# Mutating a minibinder against a Nitrospirota UPF0033 protein

Target, a UPF0033 domain-containing protein from Nitrospirota: MPSPAAPDSESSSKPVTTLDLRGVMCPINYVKTKLKLEMMDEGEILEVWLDAGDPIKNVPQSLRNDGQKVLAEAPADDFFKVTVEKVG

Starting minibinder: SEDEDDEDLDELEKILKKKLEKEFKDVLERFFKSGNEKKMKKLERIFKVIIKQVVKFVKEKGINFKEILKQNIKQIRDLLIEVAEALLKG

Predicted starting complex, target first:
């Protein structure tokens, strides 16, 4: 049944956990993201939903300053999805 | 030395930093006896990083200090307790 497939366009997802932080102001959105990552195992993926403006400008940068691996920042409707891999 | 590396903070930022440090220290002390040394050291590092980033954000944005303390510090404390329990249990 499990076949190796070069393209993986199915709904089987790499993100293990989604954290919706729309409506959450800085710096609480960063605090929540950081603390959620600390409860995760190395290599696990967190997808964070952030508002435009200060959240998308500041949270990914703060995570990078903290040494976390920000894999992607992608626009969605009126917000952003940020993909973070738990390191260390 | 870790508590004094922000010499150029202005008065409002120093008050915010001190308040956050007090709350985080209370959480650390609550779990100190039940955590192993490695997990407690990790928790302390996490707290210090969070304090530094929060203070930096307040400094850069000029957010009302009193509002930040009232609206965020209880929520931050509750999250820190949740993380400490998870780390000590695992």
């Amino acid at each position: 049944m499990p076949s190796p497939a070069a393209p993986d366009s199915e709904s089987s997802s790499k993100p293990v956990t989604t954290l919706d932080l729309r409506g959450v102001m800085c710096p609480i959105n960063y605090v929540k993201t950081k603390l959620k990552l600390e409860m995760m195992d190395e290599g696990e993926i967190l997808e964070v939903w952030l508002d435009a403006g200060d959240p998308i400008k500041n949270v990914p940068q703060s995570l990078r300053n903290d040494g976390q691996k920000v894999l992607a920042e992608a626009p969605a409707d009126d917000f952003f999805k940020v993909t973070v891999e738990k390191v260390g | 030395s870790e508590d004094e590396d922000d010499e150029d903070l202005d008065e409002l930022e120093k008050i915010l930093k001190k308040k956050l440090e007090k709350e985080f220290k209370d959480v650390l002390e609550r779990f100190f006896k039940s955590g192993n040394e490695k997990k407690m050291k990790k928790l302390e590092r996490i707290f210090k990083v969070i304090i530094k980033q929060v203070v930096k954000f307040v400094k850069e944005k000029g957010i009302n200090f009193k509002e930040i303390l009232k609206q965020n510090i209880k929520q931050i404390r509750d999250l820190l307790i949740e993380v400490a329990e998870a780390l000590l249990k695992g």

All structures and binding outcomes here are computational predictions, and none has been checked by experiment.

## Round 1: I46Y/Q53K/I76A/L79F

With I46Y/Q53K/I76A/L79F, predicted binding is far weaker than for the starting design, which remains the baseline. Before mutation, binder I46 and Q53 in helix 2 touch target E38 and Y30, while I76 and L79 in helix 3 cover target I28, V31, K32 and L35. The variant cannot be placed reliably on the target. Alanine removes hydrophobic surface and the aromatics need more room, but no single mutation can be blamed.

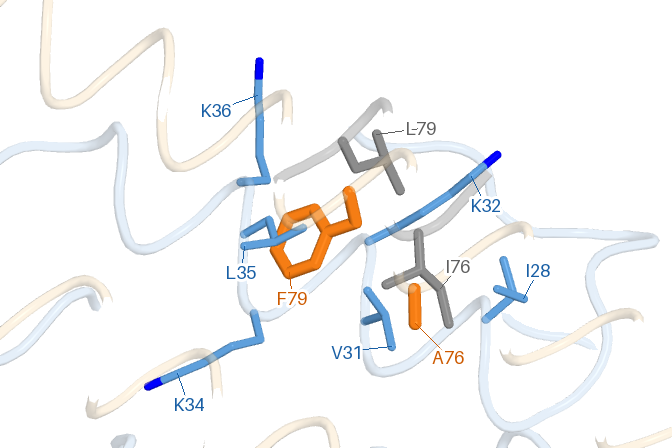
L79F and I76A, overlaid on the earlier pose near target I28, V31, K32 and L35, with old side chains gray, new ones orange and target residues blue. Each close-up shows one of several predicted models, with close polar atoms joined by dashes; the description keeps to bonds found in a majority of the models.

## Round 2: K42R/Q53E/Q71E

K42R/Q53E/Q71E leaves predicted binding about the same, and the baseline stands. Binder R42 forms a salt bridge with target E38 but also approaches target K86, so attraction and repulsion may cancel. Binder E53 lies against target Y30 as glutamine did, and position 71 stays out of contact.

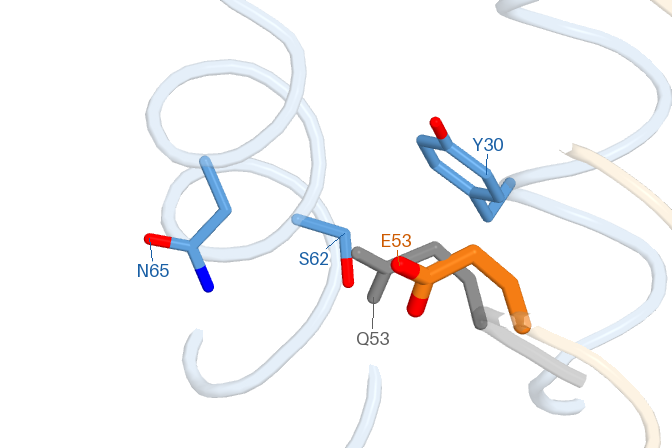
Q53E with target Y30, S62 and N65.

## Round 3: E21R/L28F/I76V/L79F

E21R/L28F/I76V/L79F is predicted to be severely damaging and is discarded. Binder positions 21 and 28, in helix 1, have no lasting target contact in the baseline, whereas 76 and 79 face the hydrophobic patch around target V31. Without a trustworthy pose, disturbance of the binder's own fold cannot be told apart from a poor fit at the interface.

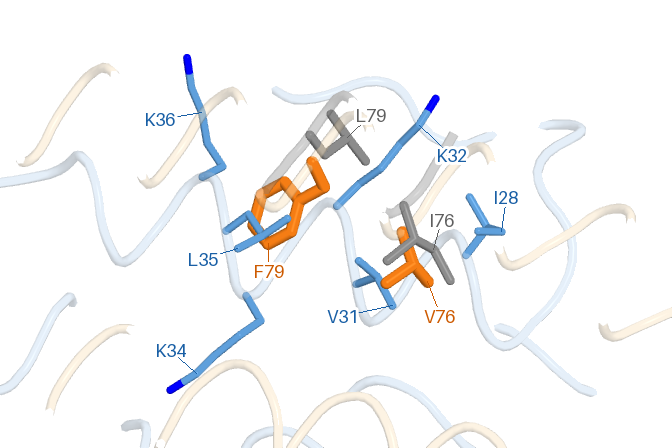
L79F and I76V, overlaid on the earlier pose near target I28, V31, K32 and L35.

## Round 4: I50L/L69M

I50L/L69M is a better predicted binder and becomes the baseline. Binder I50 touches target V31, K34 and L35; leucine keeps only L35, and position 69 reaches the target in neither form. Nearby, binder Q53 gains a hydrogen bond to target K34 and binder F57 adds target Y30 and S62, although binder V54 leaves target P27. The benefit may come from helix 2 settling differently.

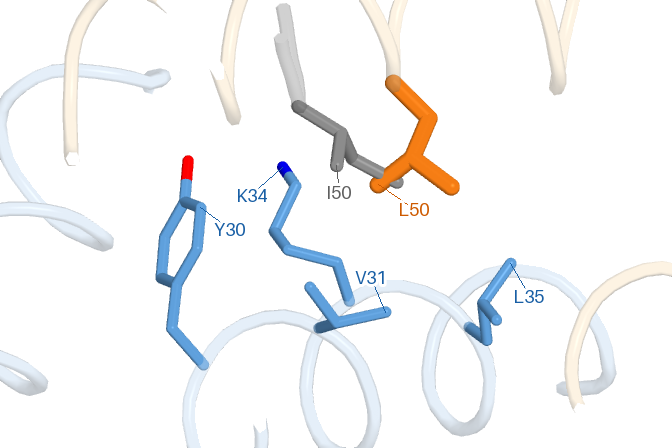
I50L with target Y30, V31, K34 and L35.

## Round 5: F57L/N72W/I76S/L80Y

F57L/N72W/I76S/L80Y is expected to hurt badly, so the baseline is kept. Binder F57 spreads over target C26, P27, Y30, N58 and S62, a surface leucine is unlikely to span. Serine at 76 puts a polar group by target I28 and V31, and positions 72 and 80 bring bulky rings toward target I28 and L35. Any of these could explain why no dependable complex emerges.

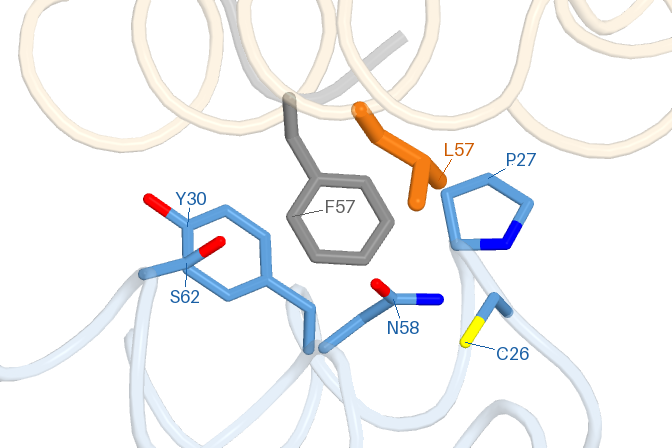
F57L, overlaid on the earlier pose among target C26, P27, Y30, N58 and S62.

## Round 6: Q53E/F57Y/E60M

Q53E/F57Y/E60M is predicted to be tolerated, without a gain that would replace the baseline. The pose moves, and binder E53 turns the hydrogen bond with target K34 into a salt bridge while sitting near the like charge of target D66. Binder Y57 keeps target C26, P27 and N58 but lets go of Y30 and S62, and binder M60 newly reaches N58. Gains and losses appear to balance.

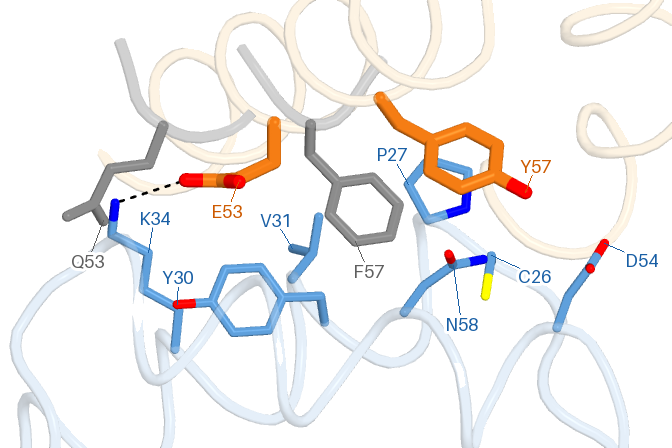
F57Y and Q53E with target C26, P27, Y30, K34, D54 and N58.

## Round 7: V49F/I68Y/I76V

V49F/I68Y/I76V is predicted to bind more tightly, and all three mutations carry forward. Two positions join the interface as the pose shifts: binder F49 lies across target V31 and K34, and binder Y68 meets target P27 and hydrogen-bonds to the backbone of C26. The smaller binder V76 retains target I28 but loses V31, and binder Q53 gives up its bond to K34. The longer reach of the two aromatics is a plausible source of the improvement.

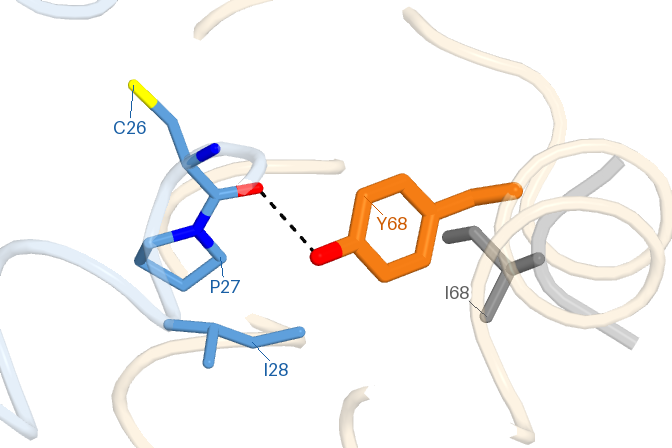
I68Y with target C26, P27 and I28, the old binder overlaid on the new pose.

## Round 8: L50Q/N72R

Predicted binding is weaker with L50Q/N72R, and the baseline is unchanged. Binder Q50 still touches target V31, and binder R72 adds target I28 to the M25 contact that asparagine makes. Lost contacts therefore do not explain the result. Placing an amide and a charge against hydrophobic side chains may cost more than it returns.

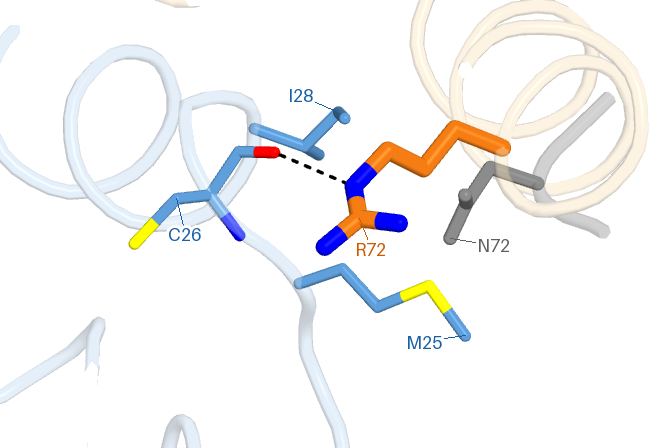
N72R with target M25, C26 and I28.

## Round 9: F57L/Q75E

F57L/Q75E is a much poorer predicted binder, with no reliable pose, and is dropped. Leucine again removes the ring over target C26 and P27. Binder Q75 hydrogen-bonds to the backbone at target G23 and M25, and glutamate cannot donate such bonds as an amide can. Both explanations are reasonable, and this pair does not separate them.

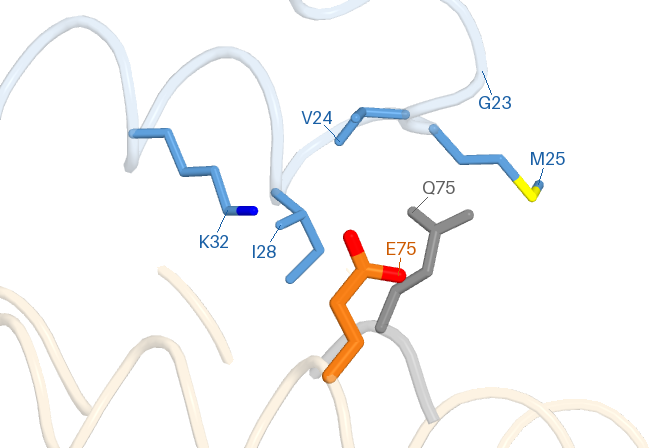
Q75E with target G23, V24, M25, I28 and K32.

## Round 10: D6G/F57Y/L79F

D6G/F57Y/L79F is predicted to be advantageous and forms the new baseline. Binder Y57 keeps the ring on target C26 and P27 and adds a hydrogen bond to target D54. Binder F79 extends leucine's coverage of target V31 and K32 to I28 and L35, while G6 lies in a loop with no target contact. L79F also appears in rounds 1 and 3, so its value may depend on its companions or on the pose adopted in round 7.

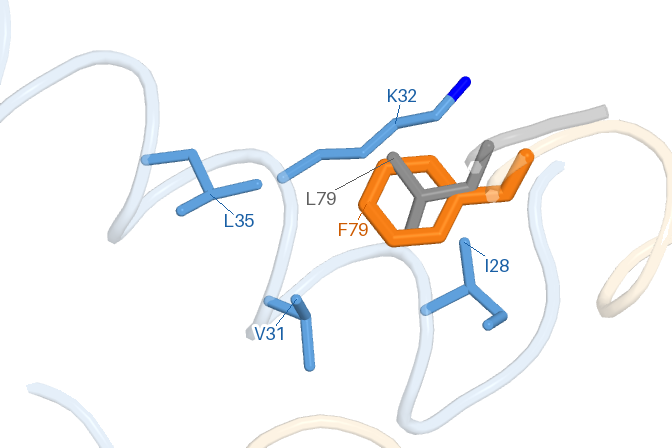
L79F with target I28, V31, K32 and L35.

## Round 11: Y68Q/Q75Y/V76F/E82Q

The Y68Q/Q75Y/V76F/E82Q variant is predicted to bind more weakly and is not kept. Binder Q68 loses the bond to the target C26 backbone, Y75 loses those to target G23 and M25, and Q82 only grazes target K32, where glutamate forms a salt bridge. Binder Y75 and F76 add contacts with target I28 and P27, respectively, but these apparently do not make up for the polar losses.

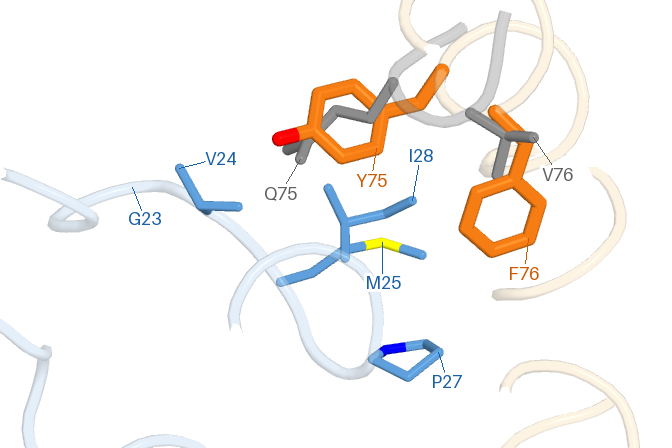
Q75Y and V76F with target G23, V24, M25, P27 and I28.

## Round 12: R45T/Y57Q

R45T/Y57Q makes predicted binding much weaker, leaving the baseline in place. Threonine at binder 45 drops the salt bridge to target E38, though binder K42 takes up that pairing. Binder Q57 retains only target C26, losing P27 and the bond to D54. With E38 still paired, the missing ring is the likelier cause.

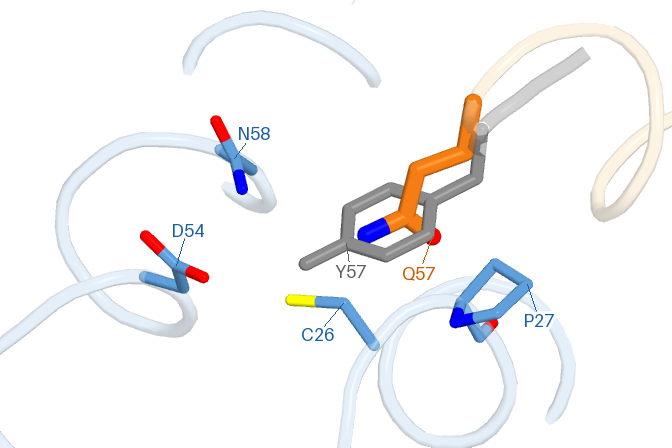
Y57Q with target C26, P27, D54 and N58.

## Round 13: K42R/I51V/Q53E/Q75A

For K42R/I51V/Q53E/Q75A, predicted binding is stronger, and the set enters the baseline. Binder R42 joins R45 in pairing with target E38, this time with no like charge noted nearby. Binder E53 keeps glutamine's contacts with target P27, Y30 and V31, and V51 stays off the interface. Binder A75 still touches target M25 but forms no backbone bonds, so those bonds seem dispensable and are a less convincing explanation for rounds 9 and 11.

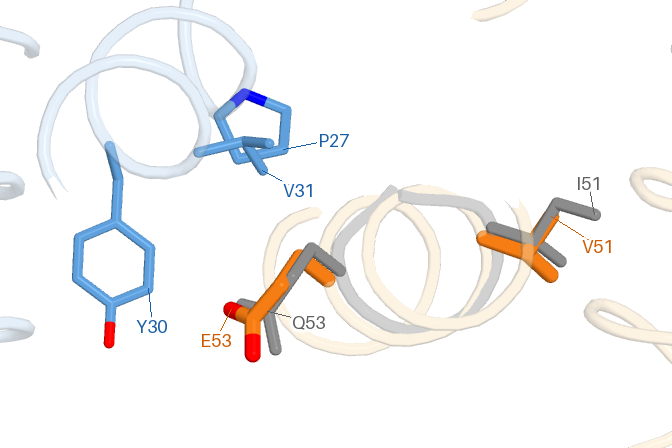
Q53E and I51V with target P27, Y30 and V31.

## Round 14: V54L/F79V

V54L/F79V is expected to hurt greatly and is set aside. Binder L54 meets target P27 just as valine does. Binder V79, however, reaches only target K32, losing I28 and V31, and binder N72 slips off target M25. Uncovering the hydrophobic patch probably accounts for much of the drop.

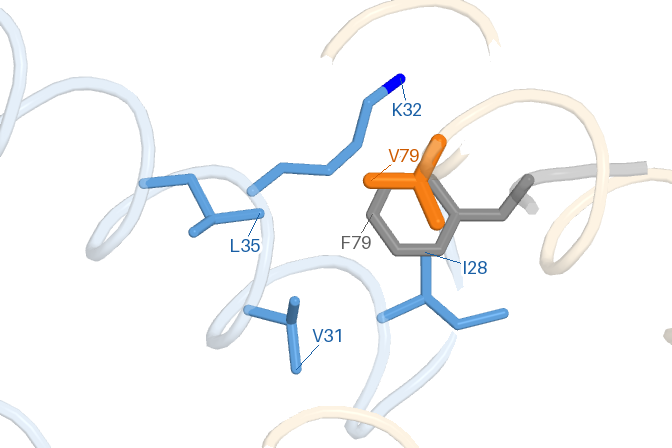
F79V with target I28, V31, K32 and L35.

## Round 15: F32E/N36D/K41R

F32E/N36D/K41R has little effect on predicted binding, so the baseline holds. These binder positions lie in helix 1, the following loop and helix 2. None has a steady target contact before or after, which fits the outcome.

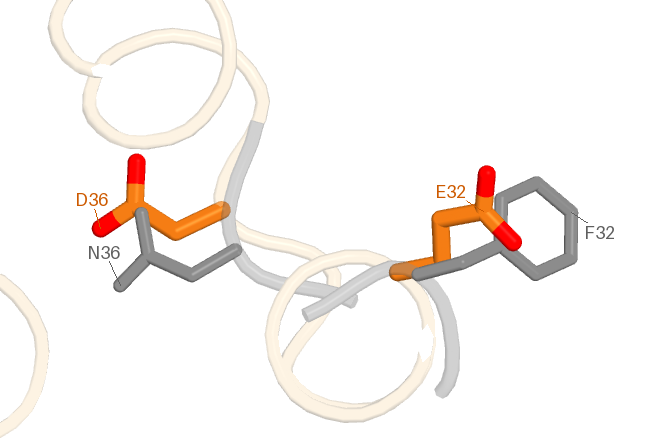
F32E and N36D, with no target residue close enough to draw.

## Round 16: V54I/E60M/G90Q

V54I/E60M/G90Q is about as good a predicted binder as the baseline and is not adopted. Binder I54 preserves the contact with target P27, M60 merely brushes target N58, and terminal Q90 makes no contact. The bridge from binder R42 to target E38 disappears at no evident cost, suggesting it is not essential.

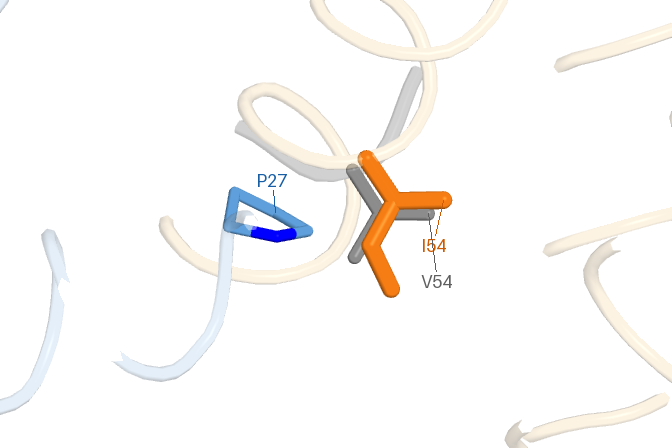
V54I with target P27.

## Round 17: E53T/Y57I/Y68E/F79L

E53T/Y57I/Y68E/F79L is predicted to be highly damaging, and the baseline is retained. It removes the binder rings that cover target C26 and P27 (Y57), M25 (Y68), and I28 and V31 (F79), along with the tyrosines' hydrogen bonds. Threonine also shortens the side chain facing target Y30. No credible pose remains, and the blame cannot be divided.

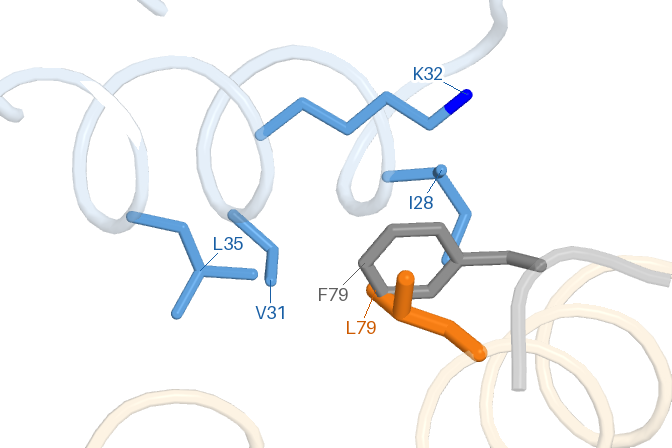
F79L with target I28, V31, K32 and L35.

## The final design

The best design is the round 13 baseline, which combines the mutations of rounds 4, 7, 10 and 13. Its predicted binding is far stronger than the starting design's, and its interface is modelled with confidence.

Final sequence: SEDEDGEDLDELEKILKKKLEKEFKDVLERFFKSGNEKKMKRLERIFKFLVKEVVKYVKEKGINFKEYMKQNIKAVRDFLIEVAEALLKG

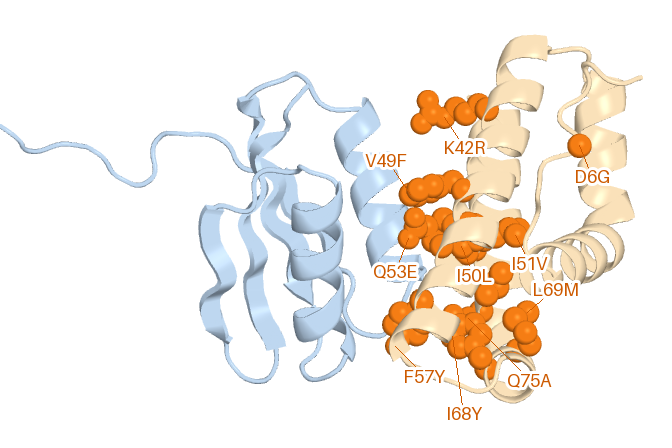
The final complex, with the target pale blue, the binder pale orange and side chains that differ from the start as orange spheres.

## What this target wants

The predictions favor aromatic side chains from binder helices 2 and 3 over the target's M25–P27 loop and the helix that follows. The most consistent signal is a ring at binder 57, on target C26 and P27: phenylalanine and tyrosine both serve, with tyrosine able to bond to target D54, while every variant carrying leucine, isoleucine or glutamine fares far worse. In the final pose, the favored partners are F79 for target I28, V31 and K32, F49 for target Y30, V31 and K34, and Y68 for target M25 and the C26 backbone. Mutations always come in groups, so these individual roles are inferred.

Around this center, the models favor opposite charges: binder R45 and R42 at target E38, binder K61 at target D54, and binder E82 at target K32. Binder 53 accepts glutamine or glutamate, 54 valine or isoleucine, and 75 can be as small as alanine.

The predictions argue against removing the rings at binder 57, 68 or 79 once they are seated. More tentatively, they disfavor polar side chains at binder 50 and 76 and a bulky or charged one at 72, all beside the target's hydrophobic surface.